Nanobody substitutions against a Hyphomicrobiales aminoglycoside phosphotransferase

A glutamate in a helix near the end of the target chain lay among a tyrosine, a serine and a phenylalanine of the starting nanobody, at a site that mixed acidic and hydrophobic side chains. The target was an aminoglycoside phosphotransferase from Hyphomicrobiales, or possibly one domain of it. No experiment stands behind the structures or binding outcomes described here; all are predictions.

Target sequence: MSAVIQNDHDLIDAIDSLMRRMHDLGLPTRSMQGFYDVGEWLLCFEGAWMMAKDDPAHPLRREPSYQAIERYFADELA

Starting nanobody: EVQLVESGGRLVRTGGSLRLSCAASGFTSDTKGMGWFRQAPGKEREVVAAIYTKSGRTTHASFVKGRFTISRDNAKNTVYLQMNSLKPEDTAVYYCAATNTFALLDPEEYNYWGQGTQVTVSS

A model of the two together, with the target as the first chain:
């Protein structure tokens, strides 16, 4: 519910939440951090997306932040 | 072939506003984004703002967020840059460009460039 992305602020908050959750799960975020630092939000998200997109059971796929960002960029990811 | 034509650059006073336009044609399914870049004399070309062609979602370089806004008119394939609160340091040639990648903020990923339009901000 809180993961409905309507603007850049919402997007950045969702990416922050995703990266915090990835840290809690022990998943690497180093390559994502470089894109985050320069504001390449889609490329940042692709770090997580590439881990999870082909694994139906991947824990990231159940995360609200992951789902919201994937919907937000659905046209680009398709 | 992708073709890009900028317009709207002119002399304005500090604090003024200006809207640049970029008429684009020849996009393919591979065309992923468009961006505005600028280059002042003796400086490297730098990203100002960019937009994904499919979704229309935008991104901005951190230094211009809040003063400059990229937008588009999908019916005409025209991309705009609204520049507000202009300062002398915004003086530059402004370029419209297109990329086949999702790396919207990296000028080296852009393969199609307009001729540029001069913006000059006087004291």
């Amino acid at each position: 519910m809180s993961a409905v992305i309507q603007n850049d602020h919402d997007l950045i908050d969702a990416i922050d939440s995703l990266m915090r959750r990835m840290h809690d799960l022990g998943l690497p975020t180093r390559s994502m951090q470089g894109f985050y630092d320069v504001g390449e939000w889609l490329l940042c998200f692709e770090g997580a997306w590439m881990m999870a997109k082909d694994d139906p059971a991947h824990p990231l796929r159940r995360e609200p932040s992951y789902q919201a960002i994937e919907r937000y960029f659905a046209d680009e990811l398709a | 072939e992708v073709q890009l034509v900028e317009s709207g650059g002119r002399l304005v006073r500090t604090g003024g506003s200006l809207r640049l336009s970029c008429a684009a044609s020849g996009f393919t399914s591979d065309t992923k984004g468009m961006g505005w870049f600028r280059q002042a004399p003796g400086k490297e070309r730098e990203v100002v703002a960019a937009i994904y062609t499919k979704s229309g979602r935008t991104t901005h370089a951190s230094f211009v967020k809040g003063r400059f806004t990229i937008s588009r008119d999908n019916a005409k394939n025209t991309v705009y840059l609204q520049m507000n609160s202009l300062k002398p340091e915004d003086t530059a040639v402004y370029y419209c460009a297109a990329t086949n990648t999702f790396a919207l903020l990296d000028p080296e990923e852009y393969n199609y460039w307009g001729q540029g339009t001069q913006v000059t901000v006087s004291s």

Residues are numbered sequentially along each chain, not by an antibody scheme. In the binder's CDR2 loop, Tyr52, Lys54, Ser55 and Arg57 faced target Tyr72, Phe73, Asp75 and that glutamate, Glu76, with Tyr52 also reaching target Leu42. In CDR3, Phe102 lay against target Leu42 and Glu76, while Leu104 and Leu105 met the target loop containing Gly39 and Glu40. Each substitution was made in the current lead, meaning the best binder design up to that point.

Trial 1 made p.Arg57His in CDR2, where the arginine rested on target Tyr72 and hydrogen-bonded to its backbone. The variant scored above the starting design and became the current lead. Histidine kept those interactions and also touched target Phe73. Its compact ring probably fitted the neighboring aromatic residues better than a long, flexible chain did, while still supplying a hydrogen bond.

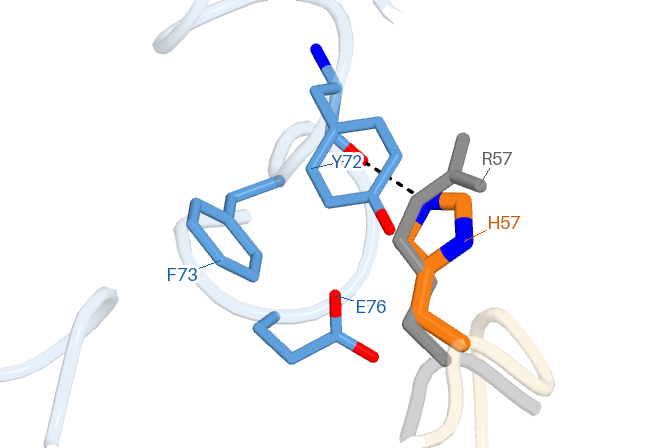
The p.Arg57His site, with the old side chain in gray, the new one in orange, and target Tyr72, Phe73 and Glu76 in blue. These views use one predicted model apiece and draw its polar contacts as dashes; only those that persist from model to model count as bonds in the text.

Trial 2 introduced p.Asp30Asn at a CDR1 position with no consistent target contact. Predicted binding was essentially unchanged, and the current lead stayed. Asparagine found no regular partner either, so the lost charge was presumably too far from the interface to matter.

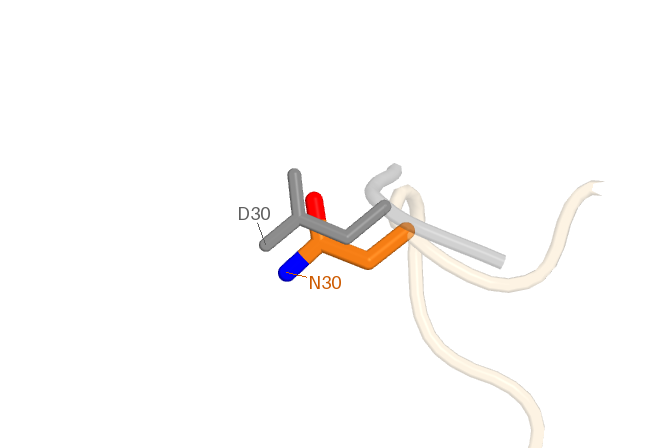
The p.Asp30Asn site, with no target residue near enough to draw.

In trial 3, p.Lys54Val replaced the CDR2 lysine that lay against target Asp75. The calculation strongly disfavored it. The variant could not be placed reliably on the target, leaving no new contacts to inspect. A short, branched, neutral side chain may have lacked the reach and positive charge suited to an aspartate neighbor.

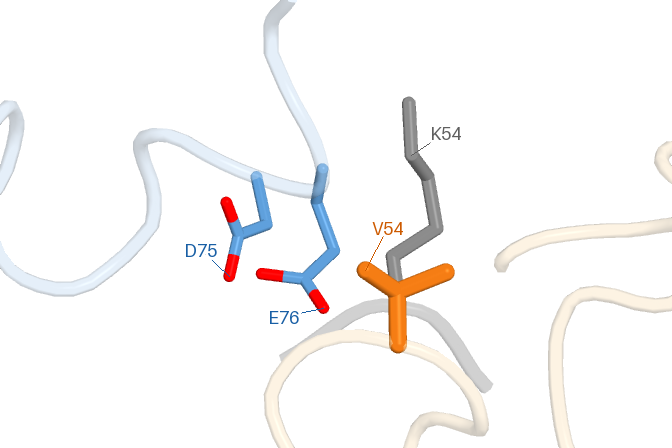
Binder substitution p.Lys54Val beside target Asp75 and Glu76.

Trial 4, p.His57Ala, removed the ring that touched target Tyr72 and Phe73 and hydrogen-bonded to the Tyr72 backbone. This was a poorer predicted binder than the current lead. Alanine still touched both aromatic residues, but the hydrogen bond was gone. That loss likely outweighed a new hydrogen bond between binder Thr58 and target Asp8.

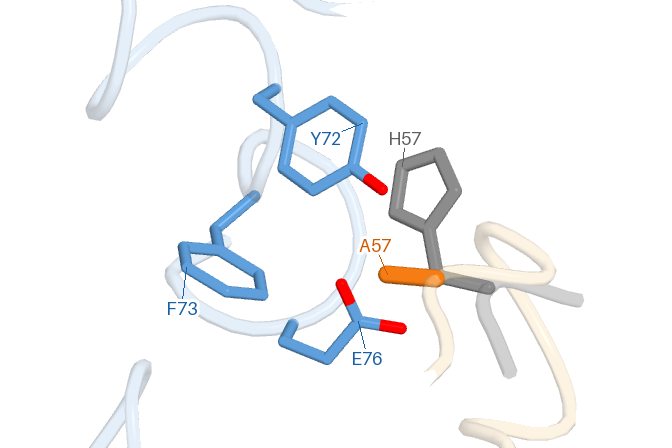
A view of p.His57Ala with target Tyr72, Phe73 and Glu76.

Trial 5 tested p.Ser55Asn in CDR2, where serine hydrogen-bonded to target Glu76 through both its backbone and its hydroxyl. The variant scored far below the current lead, and no dependable binding arrangement emerged. Asparagine can donate hydrogen bonds, but its longer side chain may have been unable to do so while the backbone stayed close to the glutamate.

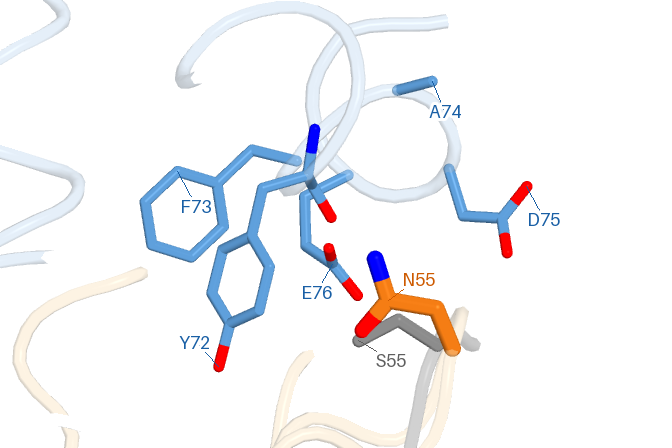
The p.Ser55Asn variant overlaid on the earlier design's pose, with target residues Tyr72 through Glu76.

Trial 6 made p.Ser55Arg, again replacing the serine bonded to target Glu76. It was predicted to bind much more weakly, and its placement on the target was uncertain. Although a positive charge would ordinarily complement glutamate, arginine was probably too large for the space the serine occupied.

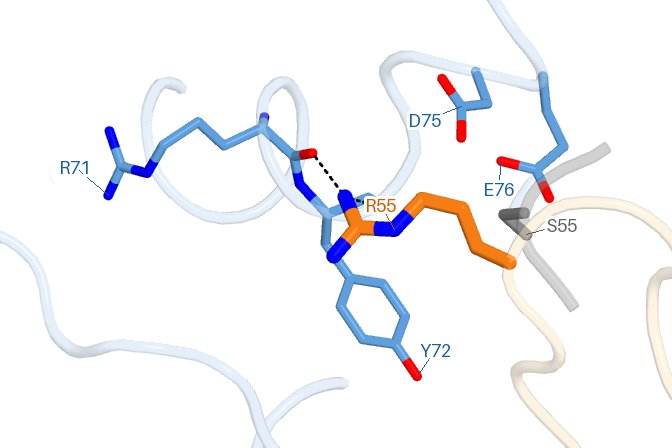
The p.Ser55Arg site with target Arg71, Tyr72, Asp75 and Glu76.

Trial 7 brought p.Leu104Pro into CDR3, where the leucine's backbone hydrogen-bonded to target Glu40. The modelled interaction got far weaker, with no well-defined complex. Proline has no backbone amide hydrogen to donate and also restricts the shape of a loop. Either property could have disrupted the contact with Glu40.

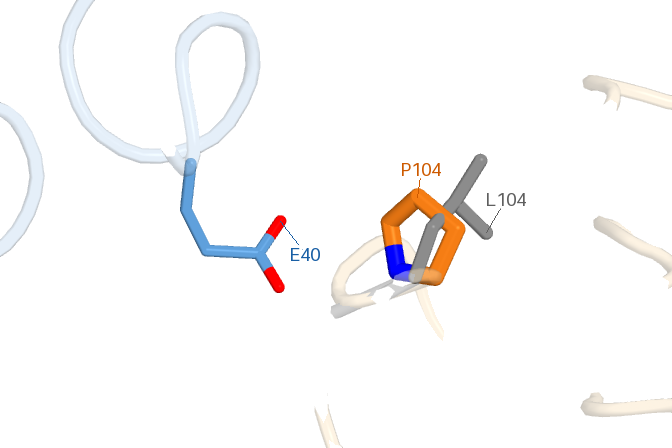
Binder substitution p.Leu104Pro next to target Glu40.

In trial 8, p.His57Val exchanged the histidine that sat against target Tyr72 and Phe73 and bonded to the Tyr72 backbone. The variant scored below the current lead. Like alanine, valine preserved contact with both residues but lost the hydrogen bond. Together these results suggested that nonpolar contact alone could not match a side chain that also engaged the target backbone.

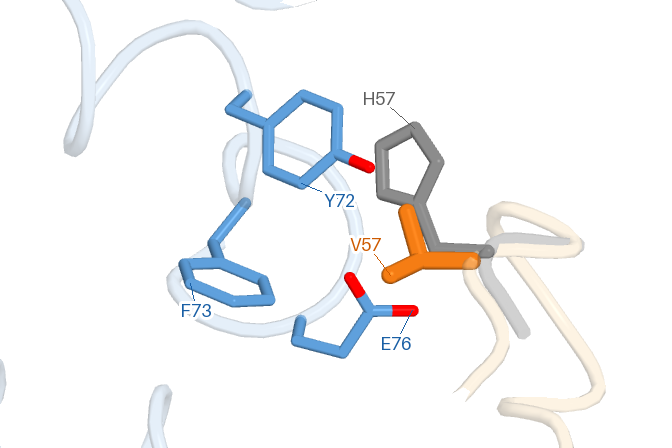
A view of p.His57Val with target Tyr72, Phe73 and Glu76.

Trial 9, p.Lys54Asp, reversed the charge of the residue resting on target Asp75. The result was a much poorer predicted binder, for which no trustworthy pose was found. Repulsion from target Asp75 and Glu76 was a plausible contributor. Neutral valine had also fared badly, however, so simply losing the long, positive side chain may have been enough.

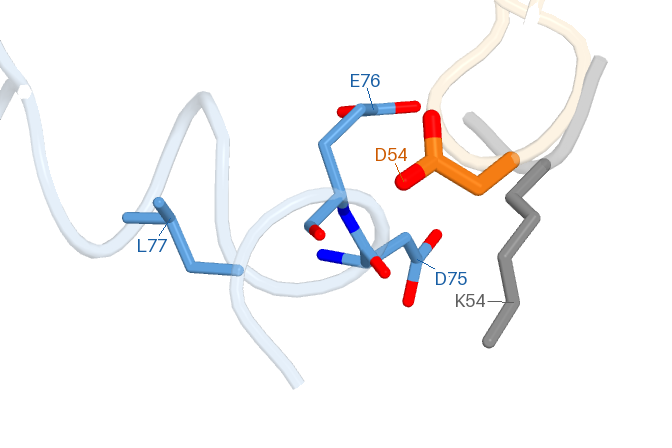
The p.Lys54Asp variant superimposed on the earlier design's pose, with target Asp75, Glu76 and Leu77.

Trial 10 applied p.Lys54Arg to the same lysine alongside target Asp75. The calculation showed no clear preference, so lysine was retained. Arginine maintained the contact and added a hydrogen bond to the Asp75 backbone, without evident benefit. Length and positive charge, which both residues offer and valine and aspartate lack, appeared to be what this position needed.

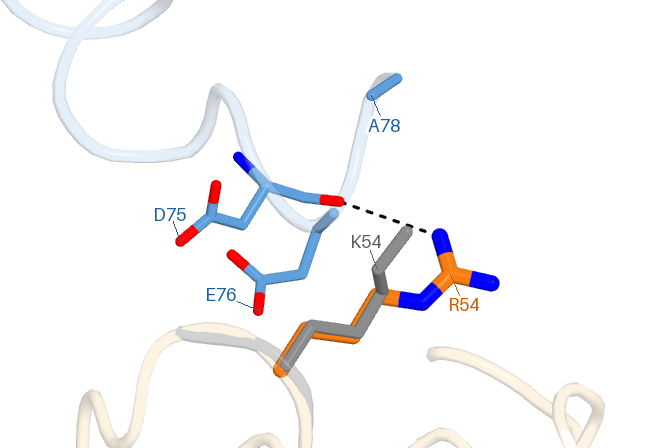
The p.Lys54Arg site with target Asp75, Glu76 and Ala78.

Trial 11 introduced p.Thr58Arg at a CDR2 threonine that only grazed target Asp8. It scored about level with the current lead and was not carried forward. Arginine's contact with Asp8 was just as marginal, suggesting that the opposite charges never came together closely enough to help.

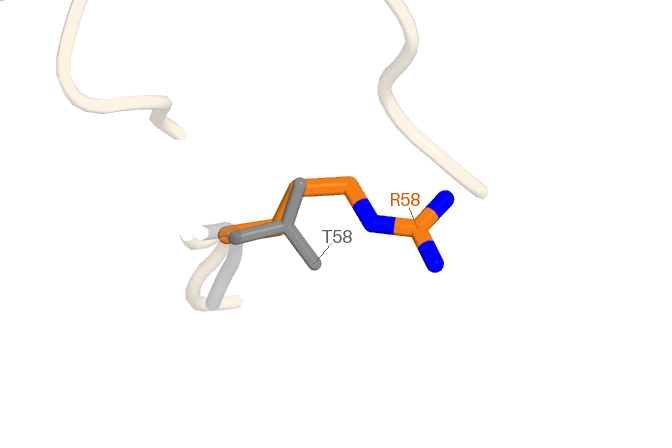
The p.Thr58Arg site, with no target residue within drawing range.

In trial 12, p.Tyr52His changed the CDR2 tyrosine nestled against target Leu42, Phe73 and Glu76. Binding was predicted to be far weaker, and the nanobody had no reliable position on the target. The smaller, more polar histidine ring probably could not cover the hydrophobic surface of Leu42 and Phe73 as tyrosine had.

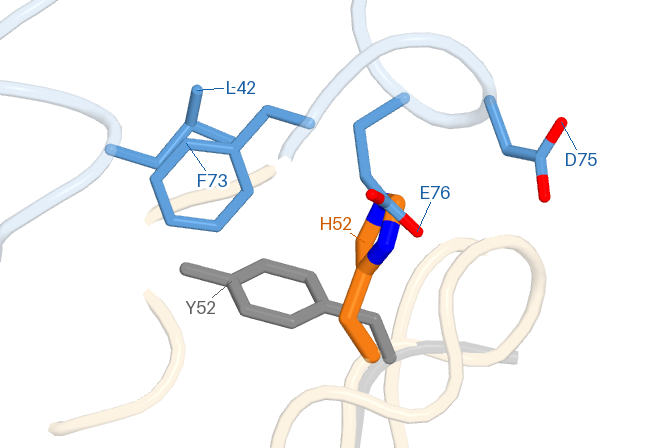
The p.Tyr52His variant placed on the earlier design's pose, with target Leu42, Phe73, Asp75 and Glu76.

Trial 13 made p.Phe102Lys in CDR3, where phenylalanine lay against target Leu42 and Glu76. The variant was predicted to bind more tightly and became the current lead, with His57 retained. Lysine gave up the Glu76 contact, stayed against Leu42 and reached target Glu46 to form a salt bridge. Its hydrocarbon stem apparently supplied enough nonpolar contact, while its charged tip paired with an acidic residue that phenylalanine had left unused.

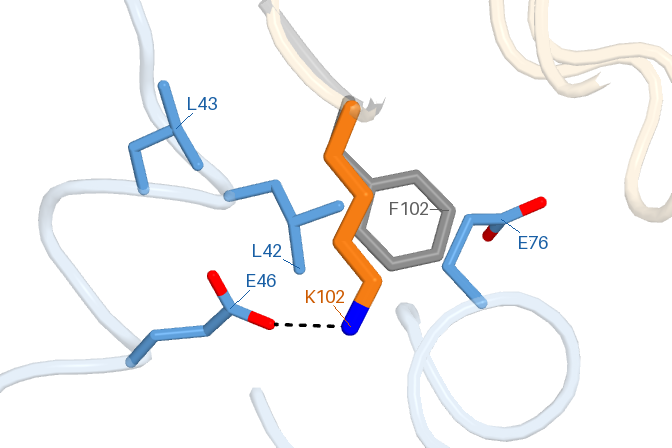
Binder substitution p.Phe102Lys among target Leu42, Leu43, Glu46 and Glu76.

Trial 14, p.Leu105Val, shortened a CDR3 residue that touched target Gly39 and Glu40 and used its own backbone to hydrogen-bond to Glu40. The modelled interaction got stronger, and Val105 joined His57 and Lys102 in the current lead. Valine kept the interactions with Glu40 but no longer touched Gly39. Elsewhere, binder Thr59 gained a hydrogen bond to target Trp41, and binder His60, in the framework, bonded to target Asp8 through both backbone and side chain. Binder His57 lost its contact with target Phe73. The smaller side chain may have let the nanobody settle at a slightly different angle, so the benefit could have arisen away from the substitution itself.

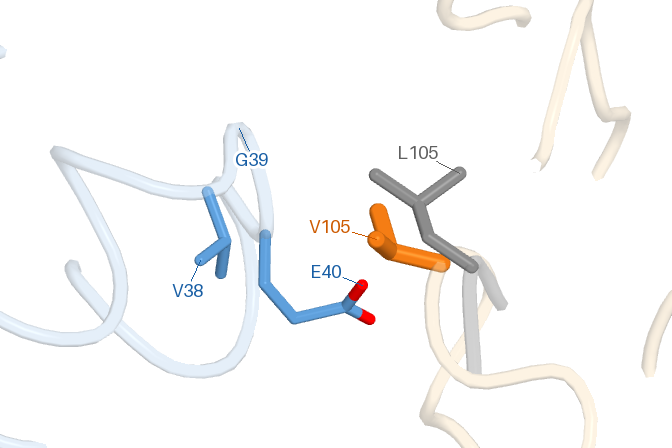
A view of p.Leu105Val with target Val38, Gly39 and Glu40.

Trial 15 tested p.Ser55Tyr at the serine whose backbone and hydroxyl bonded to target Glu76. It was heavily disfavored by the calculation. Tyrosine lost those bonds and lay against target Asp75 instead. New hydrogen bonds linked binder His57 to target Glu76, binder Thr58 to target Asp8, and binder Thr59 to the backbone of target Gly39. Meanwhile, binder Tyr52 parted from target Phe73, and His57 lost a hydrogen bond to target Tyr72. The bulky ring seemed to have shifted the interface into an arrangement whose gains did not cover its losses.

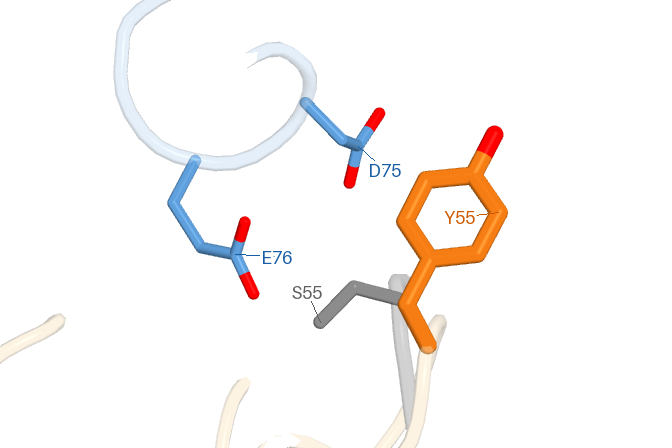
The p.Ser55Tyr site with target Asp75 and Glu76.

In trial 16, p.Val105Tyr replaced the valine that touched target Glu40 and bonded to it through the binder backbone. The variant scored far below the current lead. Tyrosine kept that bond and spread over target Val38, Gly39 and Glu40, but binder Thr59 lost its hydrogen bond to target Trp41. That bond had also been absent with leucine, consistent with the idea that bulk at position 105 hindered close seating elsewhere.

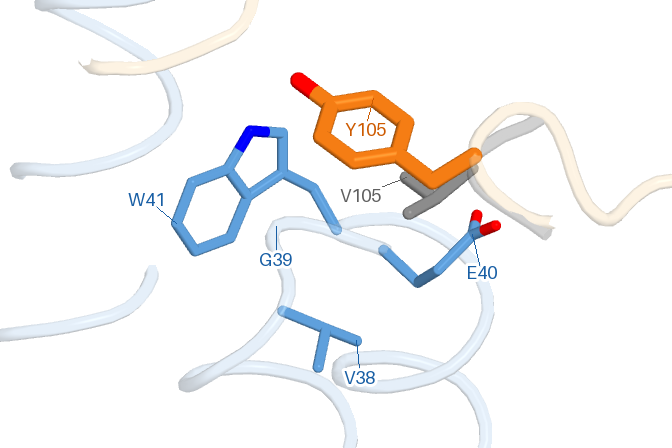
Binder substitution p.Val105Tyr beside target Val38, Gly39, Glu40 and Trp41.

Trial 17 introduced p.Ser55His at the serine hydrogen-bonded to target Glu76. This gave a far poorer predicted binder with no convincing bound arrangement. As with asparagine, an ability to form hydrogen bonds apparently could not make up for the added size and different geometry.

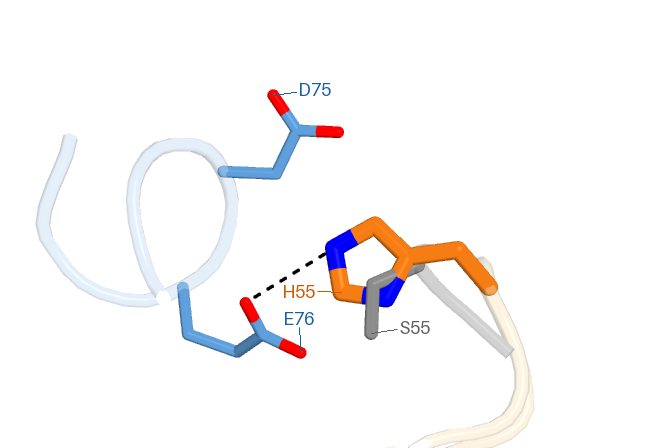
A view of p.Ser55His with target Asp75 and Glu76.

Trial 18 repeated p.Lys54Arg at the lysine touching target Asp75, now in a binder carrying Lys102 and Val105. The modelled interaction was about as strong as before, and the current lead was kept. Arginine again lay against Asp75 and bonded to its backbone, supporting the view that the two basic residues were interchangeable here.

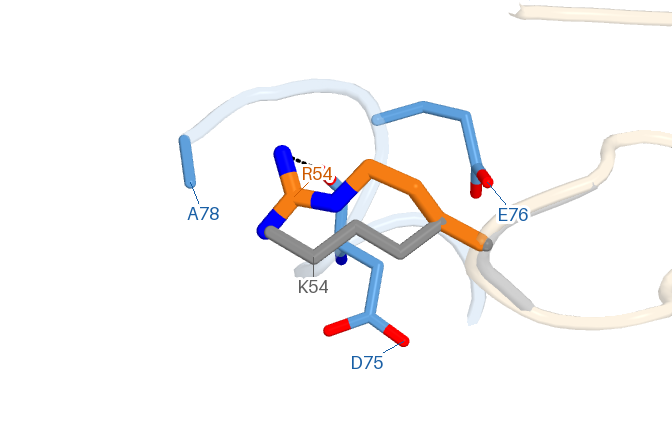
Binder substitution p.Lys54Arg near target Asp75, Glu76 and Ala78.

Trial 19 made p.Ser55Leu, replacing the serine that engaged target Glu76 through backbone and side chain. Predicted binding became much weaker, and no reliable complex was obtained. Leucine has no hydroxyl and, like every other replacement tried here, is larger than serine. Both differences probably worked against a close fit to the glutamate.

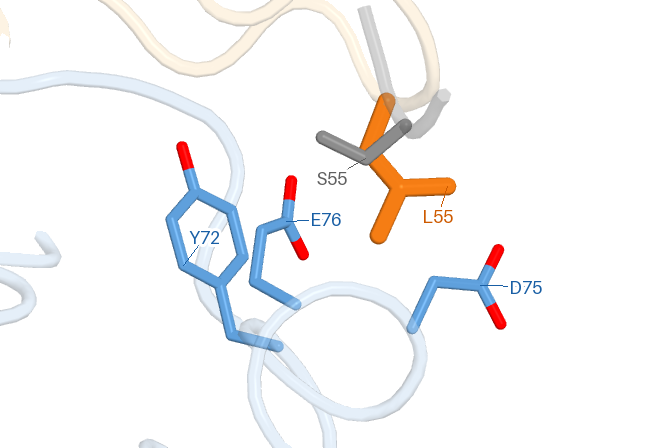
The p.Ser55Leu site with target Tyr72, Asp75 and Glu76.

The best design overall came from trial 14 and carried p.Arg57His, p.Phe102Lys and p.Leu105Val. It scored far above the starting nanobody, and its interface was predicted with confidence.

Final nanobody: EVQLVESGGRLVRTGGSLRLSCAASGFTSDTKGMGWFRQAPGKEREVVAAIYTKSGHTTHASFVKGRFTISRDNAKNTVYLQMNSLKPEDTAVYYCAATNTKALVDPEEYNYWGQGTQVTVSS

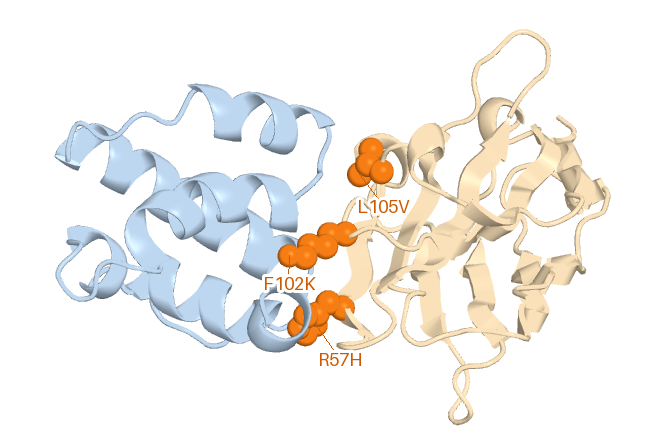
The whole final complex, with the target in pale blue, the binder in pale orange, and side chains that differ from the start as orange spheres.

Against this target, the predictions favored a closely fitted CDR2 along the helical stretch from Tyr72 to Glu76. They called for a small serine at binder position 55, bonded to target Glu76 through backbone and hydroxyl, and for the broad ring of binder Tyr52 over target Leu42 and Phe73. Binder position 54 suited a long, positive side chain, either lysine or arginine, beside target Asp75. At binder position 57, histidine was the best residue tried, combining ring contact with hydrogen bonding to target Tyr72.

In CDR3, the calculation preferred a lysine at position 102 that could lie on target Leu42 and pair with Glu46. It also favored keeping the backbone at positions 104 and 105 bonded to target Glu40. A compact valine at 105 did best, and came with hydrogen bonds from binder Thr59 to target Trp41 and from binder His60 to target Asp8.

The predictions argued against a larger residue at binder position 55, histidine at 52, a short neutral or acidic residue at 54, small nonpolar residues at 57, proline at 104 and a bulky ring at 105. Making the binder more positive at the peripheral positions 30 and 58 had no clear effect. Acidic as this site was, added positive charge was favored only where the side chain both fitted and reached a partner.